# Side-chain chemistry at a minibinder interface with a RusA-like resolvase

A surface that mixes aromatic and aliphatic side chains with charged ones poses a problem of solvation: a binder must displace water to pack against it, and each polar group it covers needs a new partner. The site examined here is such a surface, formed by helices and loops of a bacterial RusA-like endonuclease, a Holliday junction resolvase. The binder is a 67-residue miniprotein with two helices.

Target sequence: MARRPPPTHGPLFAPAPRRVVDELTVLLPVPPSANDLHSHGSGRPMRSDAYKAWIVAAGWRLQAQRPGRVPGAYILLLAVPEAETKADLDNLSKATSDLLQKHGVIDNDRKARRVVLDWHREHAELAATVRVVPPGVILESISPIWPRPGALEAA

Starting binder sequence: SKERRRKLKKKLKEQSKEAFDKAVKDLEDRFKNEGITEEEYKEELKRLKKEYKGMKKFIDRVIDDDR

Folding the sequences together gives this model.
Amino acid sequence: MARRPPPTHGPLFAPAPRRVVDELTVLLPVPPSANDLHSHGSGRPMRSDAYKAWIVAAGWRLQAQRPGRVPGAYILLLAVPEAETKADLDNLSKATSDLLQKHGVIDNDRKARRVVLDWHREHAELAATVRVVPPGVILESISPIWPRPGALEAA
Amino acid sequence: SKERRRKLKKKLKEQSKEAFDKAVKDLEDRFKNEGITEEEYKEELKRLKKEYKGMKKFIDRVIDDDR
């Protein structure tokens, strides 16, 4: 039998909608800044119209990239375009995580073990990387992105 | 407020339909160029239709949260 026979009736070993991967990166429009919850004279939180439009547009952008799925614990890395630097960082993390969860890329945002925000100059979009945290791994050396011993010496 | 929500729902559904129609056209172009089989075309079209239906339900749910 050939090691990779032609499919006759569909995938034999991966019937799930998304392939499981250890890491993925997607490009998304930057979520709207400021209050994604906006309610004048009311105590009830509501999504703004801009946020609702973003969810739809970013959802189709996400699906067009056909991402896999990272099950379980993960690290989320968000690279934010410098031109969009007035973004609400908490909103970026929440909006991106909610989108990824709703589309099945992550199981749920409670499984994030670390969220990292960084800047980039490459393009005008948000880059979201999801990377698995294997069972039993402790994310110890978080010292941090900055400053690190030796980081300045490598320059 | 209800009029605003109705207009937003319609706009988002139109946006989603445009994205769906583009995805279907791209799939048809791939099929005509013989990059994929008829079975692959039918499977992908079925997946696109499922995603389109899911997005319509999501748009309805998002707007209903304002109620």

All structures and binding effects are computational predictions, with no experimental measurement behind them. Each mutant is compared with the parent sequence, meaning the best design up to that point. Mutations always refer to the binder.

## The two helices and the surface around target W60

With the starting sequence as the baseline, E51F/D65E greatly raises predicted affinity for the target. The starting binder has no reliably modelled position on the target, whereas the mutant docks through its second helix. Binder F51 packs against target F13, G59, W60, Q63 and H103, and binder E65 forms a salt bridge with target R47. An aromatic ring plausibly suits this ring-rich pocket better than a carboxylate, although the double mutant cannot apportion the gain. Both mutations enter the parent sequence.

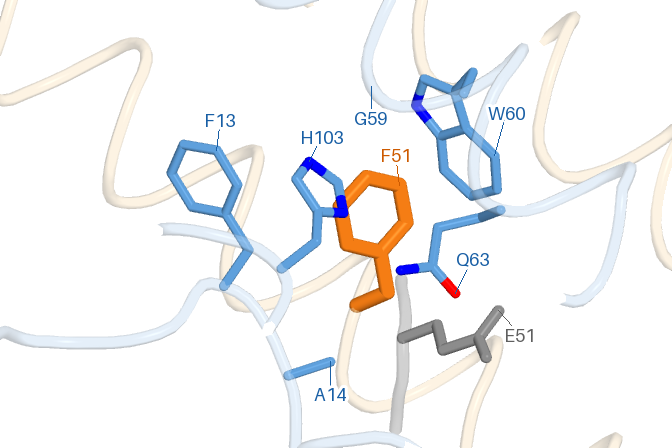
E51F beside target F13, G59, W60, Q63 and H103, with the old side chain in gray, the new one in orange and target residues in blue. Each close-up shows one of several predicted models, with close polar atoms joined by dashes; the description keeps to bonds found in a majority of the models.

R4L/L48M makes predicted binding weaker. In the first helix, binder R4 forms a salt bridge with target D49, which leucine cannot replace. In the second, L48 grazes target W60, while methionine makes no lasting contact. The lost charge pair is a reasonable explanation, but either mutation may contribute, and neither is retained.

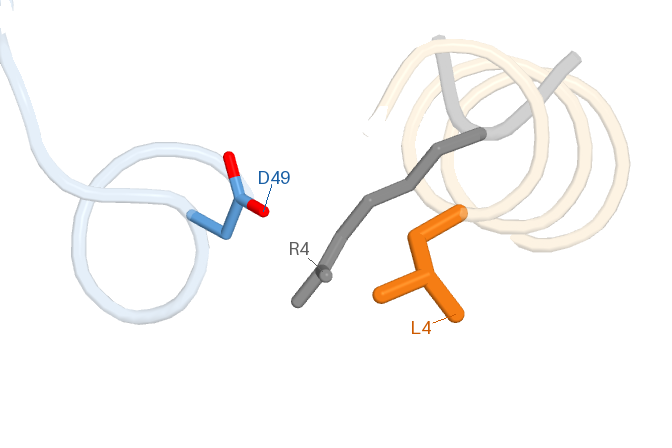
R4L beside target D49.

After A19M/F51Y, predicted affinity for the target is about the same. Methionine at first-helix position 19 extends the contact from target W60 to A57 and R61. Tyrosine keeps the packing of binder F51, reaches target A14 and adds hydrogen bonds to target H103 and the G59 backbone. Binder R47 also comes near the like-charged target R66. The added contacts bring no net benefit, and the parent sequence stands.

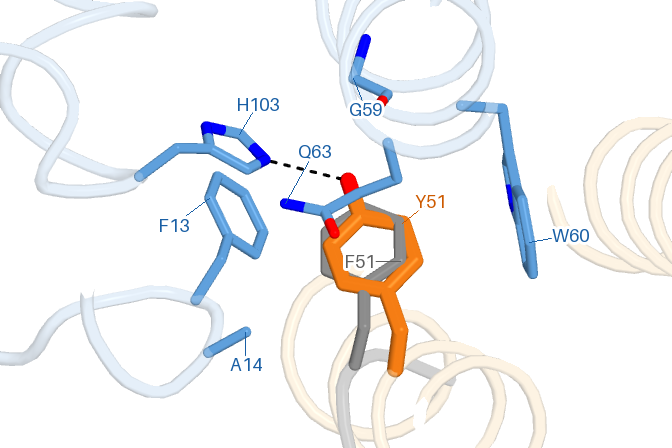
F51Y among target F13, A14, G59, W60, Q63 and H103.

Relative to the parent sequence, Q15E/F51Y keeps predicted affinity near baseline. Glutamate at first-helix position 15 gives up a faint contact with target A57, and binder Y51 makes the same two hydrogen bonds as before. These may only repay the cost of removing its hydroxyl from water. Neither mutation is kept.

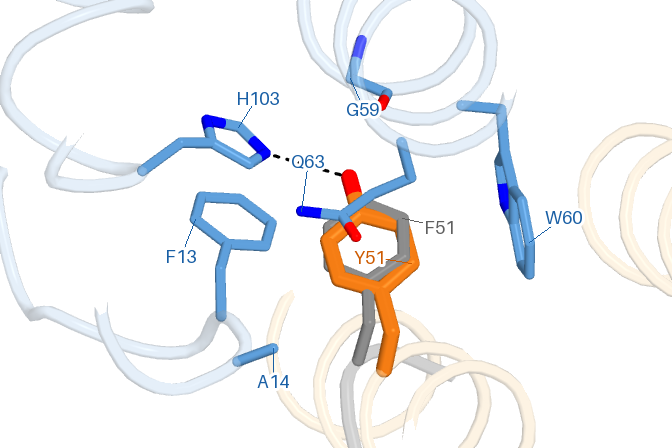
F51Y with target G59, H103 and neighboring F13, W60 and Q63.

## The face of the second helix and its margins

G54A makes predicted binding stronger. Glycine at this second-helix position hardly reaches target F13, whereas the alanine methyl group packs against that loop residue's ring. Alanine also favors helix formation, so the gain may combine better packing with a steadier backbone. It comes despite the loss of a salt bridge between binder E43 and target R18. G54A joins the parent sequence.

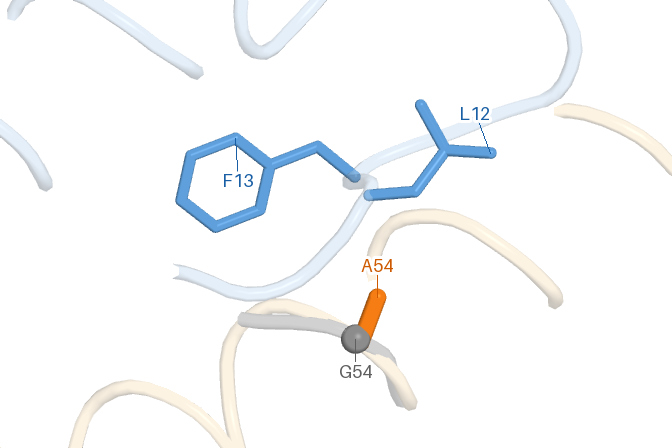
G54A next to target L12 and F13.

After F51E, predicted affinity for the target is far lower. The restored glutamate packs against and hydrogen bonds to target Q63, but loses the contacts with target F13, G59, W60 and H103. Binder R47 also loses its hydrogen bond to the target Q63 backbone, and a new contact between binder F58 and target K102 does not compensate. This single reversion isolates position 51 as a major contributor, probably because a ring covers surface that a small, charged group cannot. F51 stays.

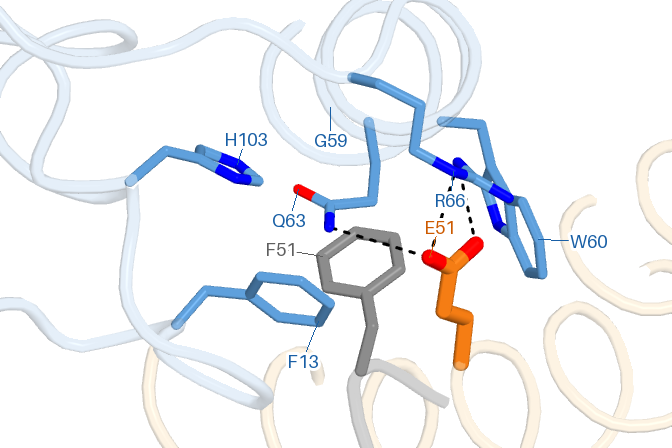
F51E among target F13, G59, W60, Q63, R66 and H103.

Against the parent sequence, F31Y/V62L leaves predicted affinity near baseline. Position 31, in the first helix, has no persistent target contact with either ring. Late in the second helix, leucine keeps the packing of V62 against target K52 and adds target R47. Such long, flexible side chains may offer little reward for extra bulk. The pair is not adopted.

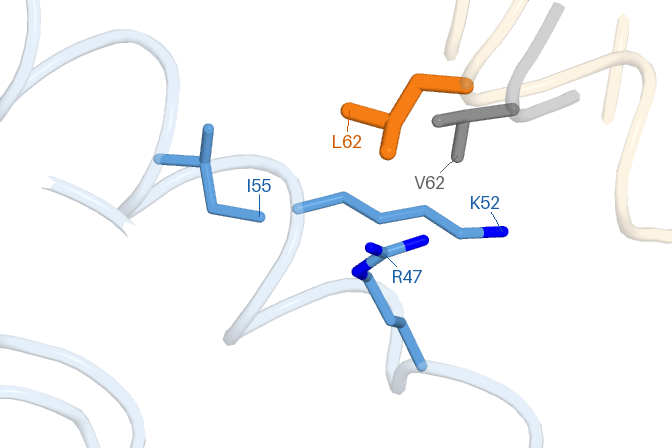
V62L near target R47, K52 and I55.

I36L/K50L makes no appreciable difference to predicted binding. Position 36 lies in the binder's connecting loop, where neither residue engages the target. In the second helix, K50 brushes target F13 and P15, and leucine brushes only F13. Binder S16 gains packing against target W60, while binder R47 loses its bond to the target Q63 backbone. Both mutated sites appear peripheral, and the parent sequence is unchanged.

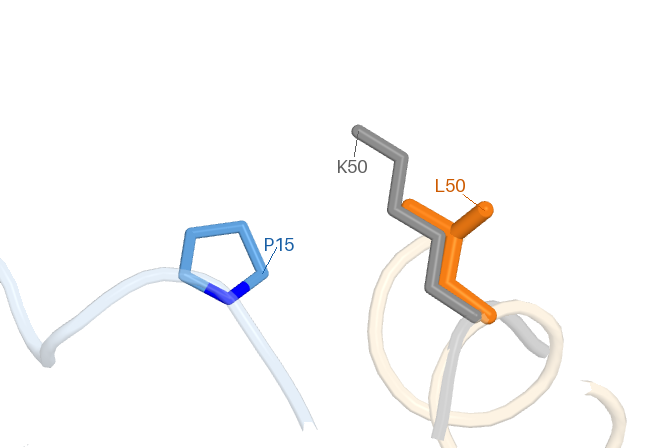
K50L near target P15.

After E43K, predicted affinity is essentially the same. In the current parent sequence, this second-helix glutamate makes only glancing contact with target R18, and lysine makes no steady contact. Tolerance of a charge reversal suggests that the pairing contributes little. E43K is not carried forward.

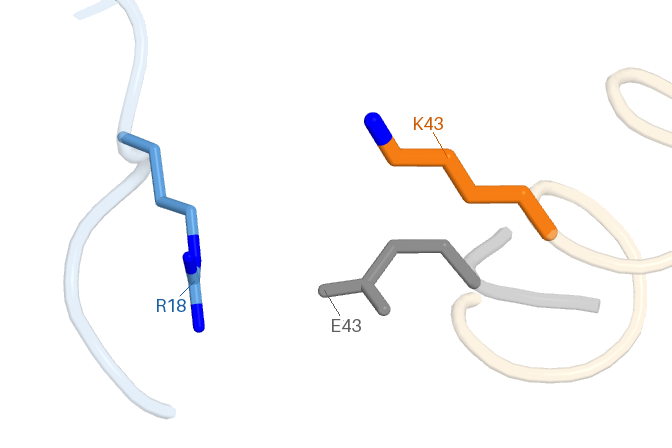
E43K near target R18.

## The helical surface around target K52 and V56

With the parent sequence as the baseline, L12Q/L48S sharply lowers predicted affinity. Binder L12, in the first helix, packs against target A53 and V56, whereas glutamine only skims target D49, K52 and A53. Serine at position 48 keeps a faint contact with target W60. Binder A23 gains packing on W60, and binder R47 loses its bond to the target Q63 backbone. An amide is probably a poor match for the small aliphatic patch, but replacing L48 may also disturb the binder's fold; both mutants that alter it fare worse. Both leucines are retained.

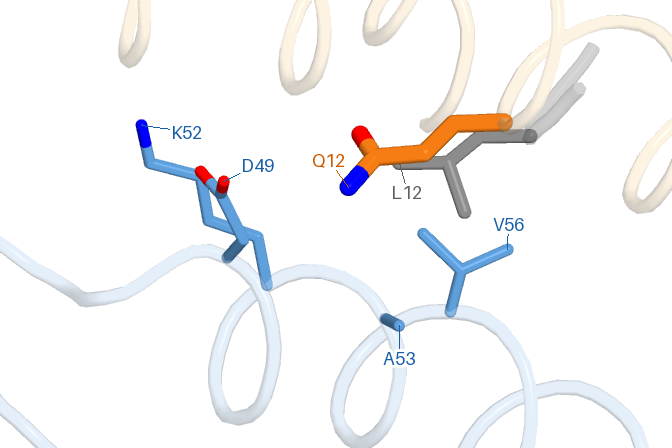
L12Q opposite target D49, K52, A53 and V56.

V62L alone leaves predicted binding no different. Leucine again adds target R47 to the existing contact with target K52, and binder F58 picks up target K102. This supports the view that extra aliphatic bulk earns little here, and valine remains.

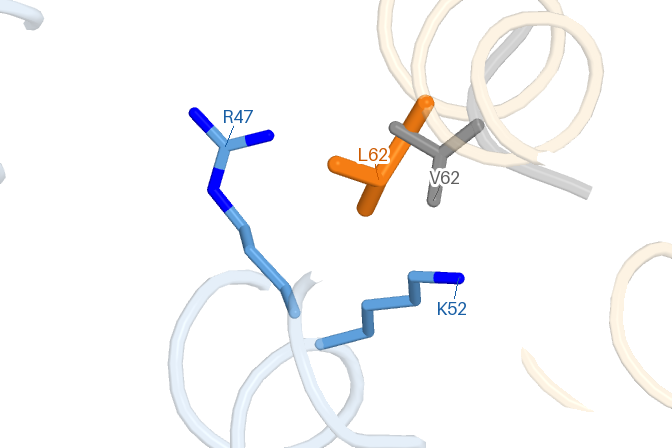
V62L beside target R47 and K52.

After A19Y/M55K, predicted affinity is much lower. Tyrosine at position 19 keeps the contact with target W60 and adds A57. In the second helix, binder M55 spans target F13 and V56, but lysine retains only V56. A new backbone hydrogen bond between binder E65 and target R44 does not offset the loss. Placing a charge amid nonpolar side chains is the likelier cause, though this pair does not separate the two effects. Both mutations are discarded.

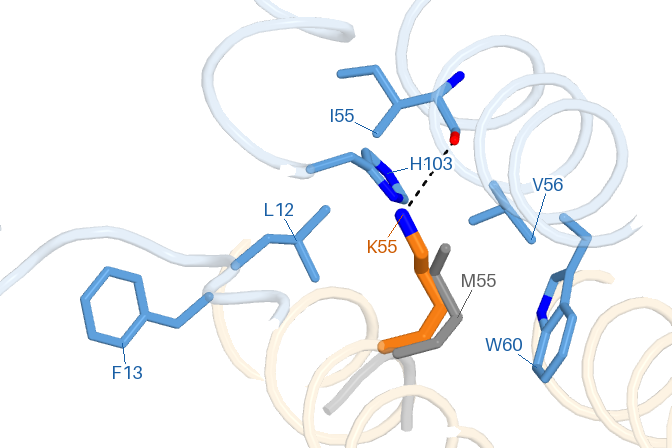
M55K among target L12, F13, I55, V56, W60 and H103.

## The F13 pocket and the arginine-rich loops

Compared with the parent sequence, K50L alone keeps predicted affinity at about baseline. As before, leucine loses the light contact with target P15 and only grazes F13, so its hydrophobic surface seems to find little to cover. Binder E43 regains its salt bridge with target R18, while binder R47 loses its bond to the target Q63 backbone. Lysine is kept.

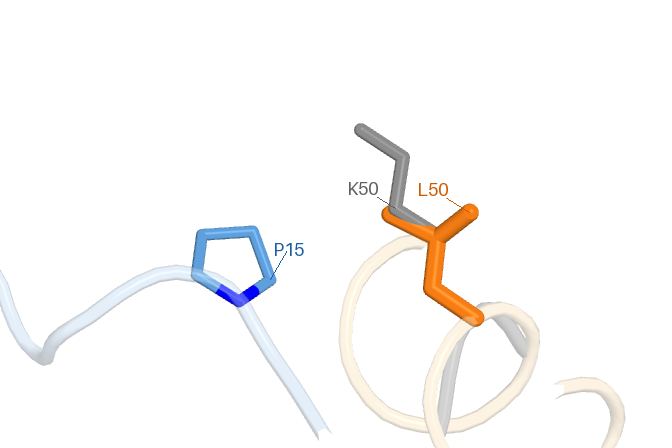
K50L beside target P15.

F51Y/I63Y makes predicted binding neither clearly stronger nor weaker. Binder Y51 preserves the pocket contacts and hydrogen bonds to the target G59 backbone. Near the end of the second helix, tyrosine at position 63 packs against target K52 just as isoleucine does. Both sites appear to accommodate tyrosine without profiting from it, and the parent sequence stands.

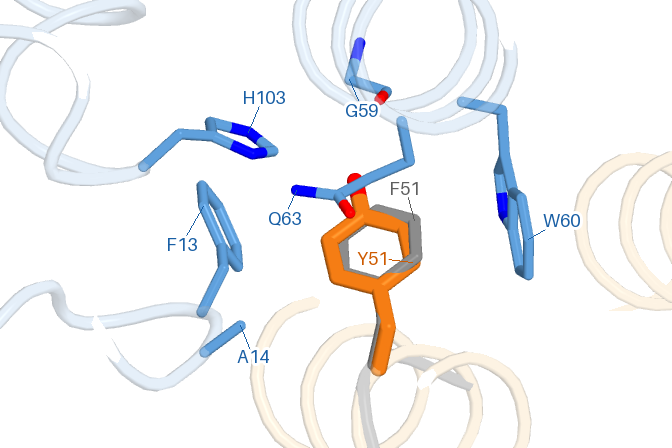
F51Y in the pocket lined by target F13, G59, W60, Q63 and H103.

After R30K, predicted affinity is about the same. Binder R30, in the first helix, lies close to the like-charged target R66, whereas lysine makes no sustained contact. Any repulsion relieved is presumably small and screened by water. The mutation is not kept.

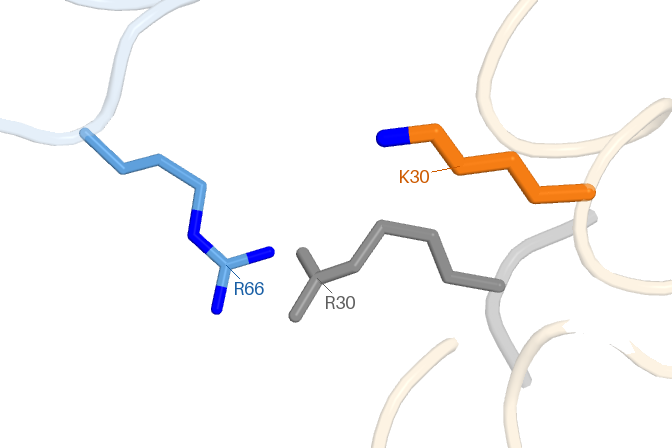
R30K near target R66.

Relative to the parent sequence, E65Q holds predicted affinity near baseline. The salt bridge seen in the first mutant is no longer evident in the parent sequence, where binder E65 only brushes target R44, M46 and R47. Glutamine loses these contacts along with the charge, which suggests that neither matters much. Glutamate remains.

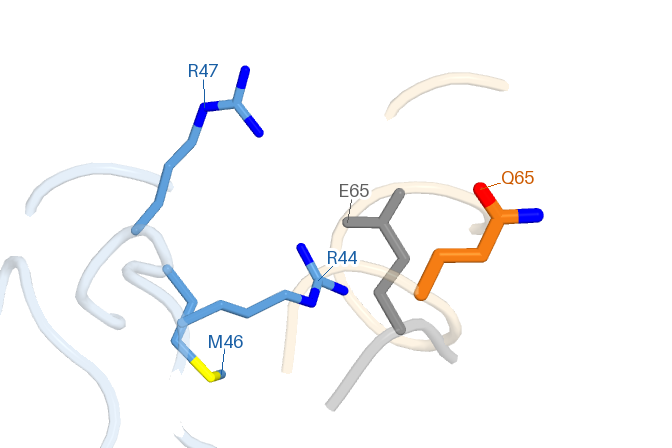
E65Q near target R44, M46 and R47.

E65T likewise makes no clear difference to predicted binding. The shorter, neutral threonine retains only a slight contact with target R44. Together with the glutamine result, this implies a loose association between the binder's tip and this target loop. The parent sequence is unchanged.

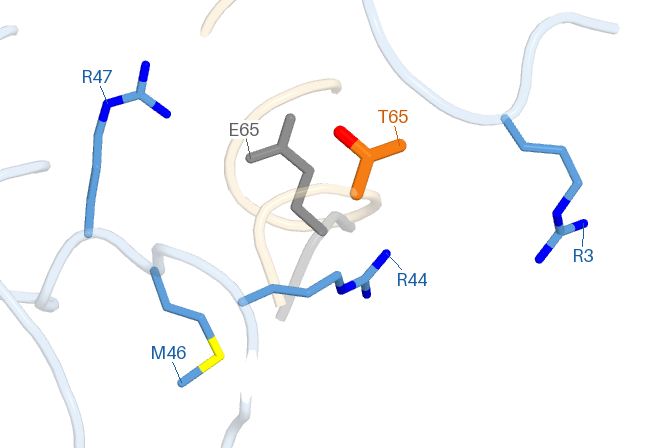
E65T with target R3, R44, M46 and R47.

## Contacts with target F13, W60 and K52

After A19D/A54L, predicted affinity is lower. Aspartate at position 19 still packs against target W60, and leucine at position 54 against target F13, so the contacts do not explain the decline. A carboxylate beside the indole may be costly to desolvate, or leucine may crowd a space that suits a methyl group. Both alanines are retained.

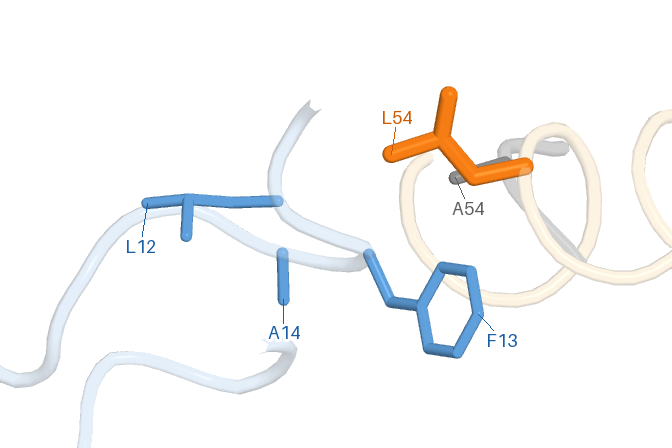
A54L beside target L12, F13 and A14.

With the parent sequence as the baseline, A19Y/V62Y leaves predicted affinity about level. Binder Y19 again reaches target A57 as well as W60, and binder Y62 extends the contact from target K52 to R47 and I55. The tolerance of Y19 here points to M55K as the main cause of the earlier large loss, although M55K is never examined alone. Neither tyrosine is adopted.

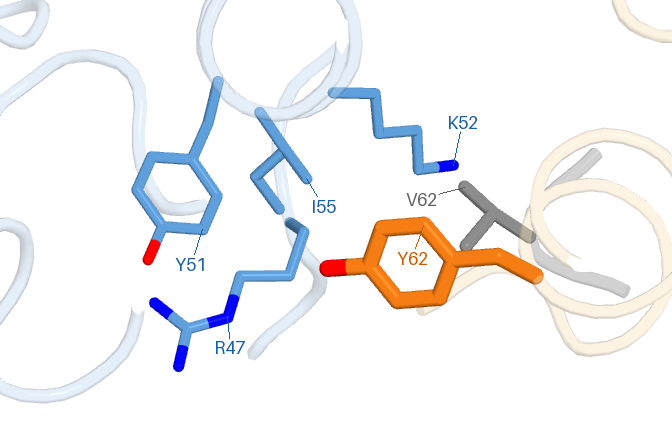
V62Y near target R47, Y51, K52 and I55.

## The assembled interface

The best design overall is E51F/G54A/D65E, which has a confidently modelled interface and far higher predicted affinity than the starting binder.

Final binder sequence: SKERRRKLKKKLKEQSKEAFDKAVKDLEDRFKNEGITEEEYKEELKRLKKFYKAMKKFIDRVIDEDR

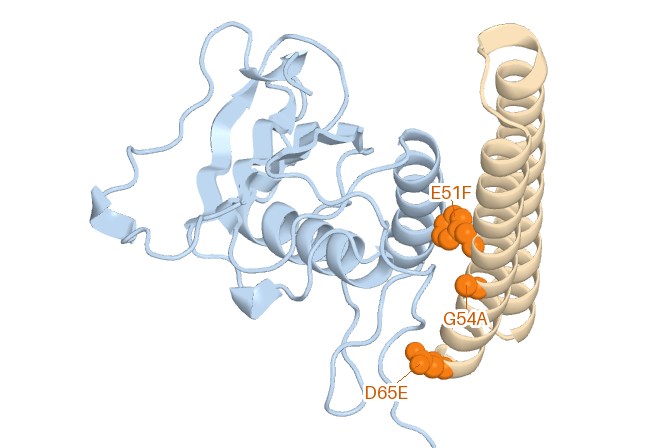
The final complex, with the target in pale blue, the binder in pale orange and side chains that differ from the start as orange spheres.

The predictions favor a continuous nonpolar face built around an aromatic ring at binder position 51, seated among target F13, G59, W60, Q63 and H103. Phenylalanine suffices, and tyrosine appears comparable. Alanine is preferred to glycine at position 54, against target F13. Paired mutations suggest keeping hydrophobic residues at positions 12, 48 and 55, and an arginine at position 4 opposite target D49. Binder F20, Y52, F58 and I59 complete the packing, while binder S16, R47 and D66 make polar contacts with target W60, Q63 and K52, respectively; these positions are untested.

The predictions most clearly disfavor glutamate at position 51. With less certainty, they argue against lysine at 55, polar replacements at 12 and 48, and aspartate at 19 combined with leucine at 54. Larger uncharged residues at 19, 62 and 63, and the substitutions examined at 30, 43, 50 and 65, bring no predicted gain: this target appears to reward a close nonpolar fit at the center more than added contacts around the rim.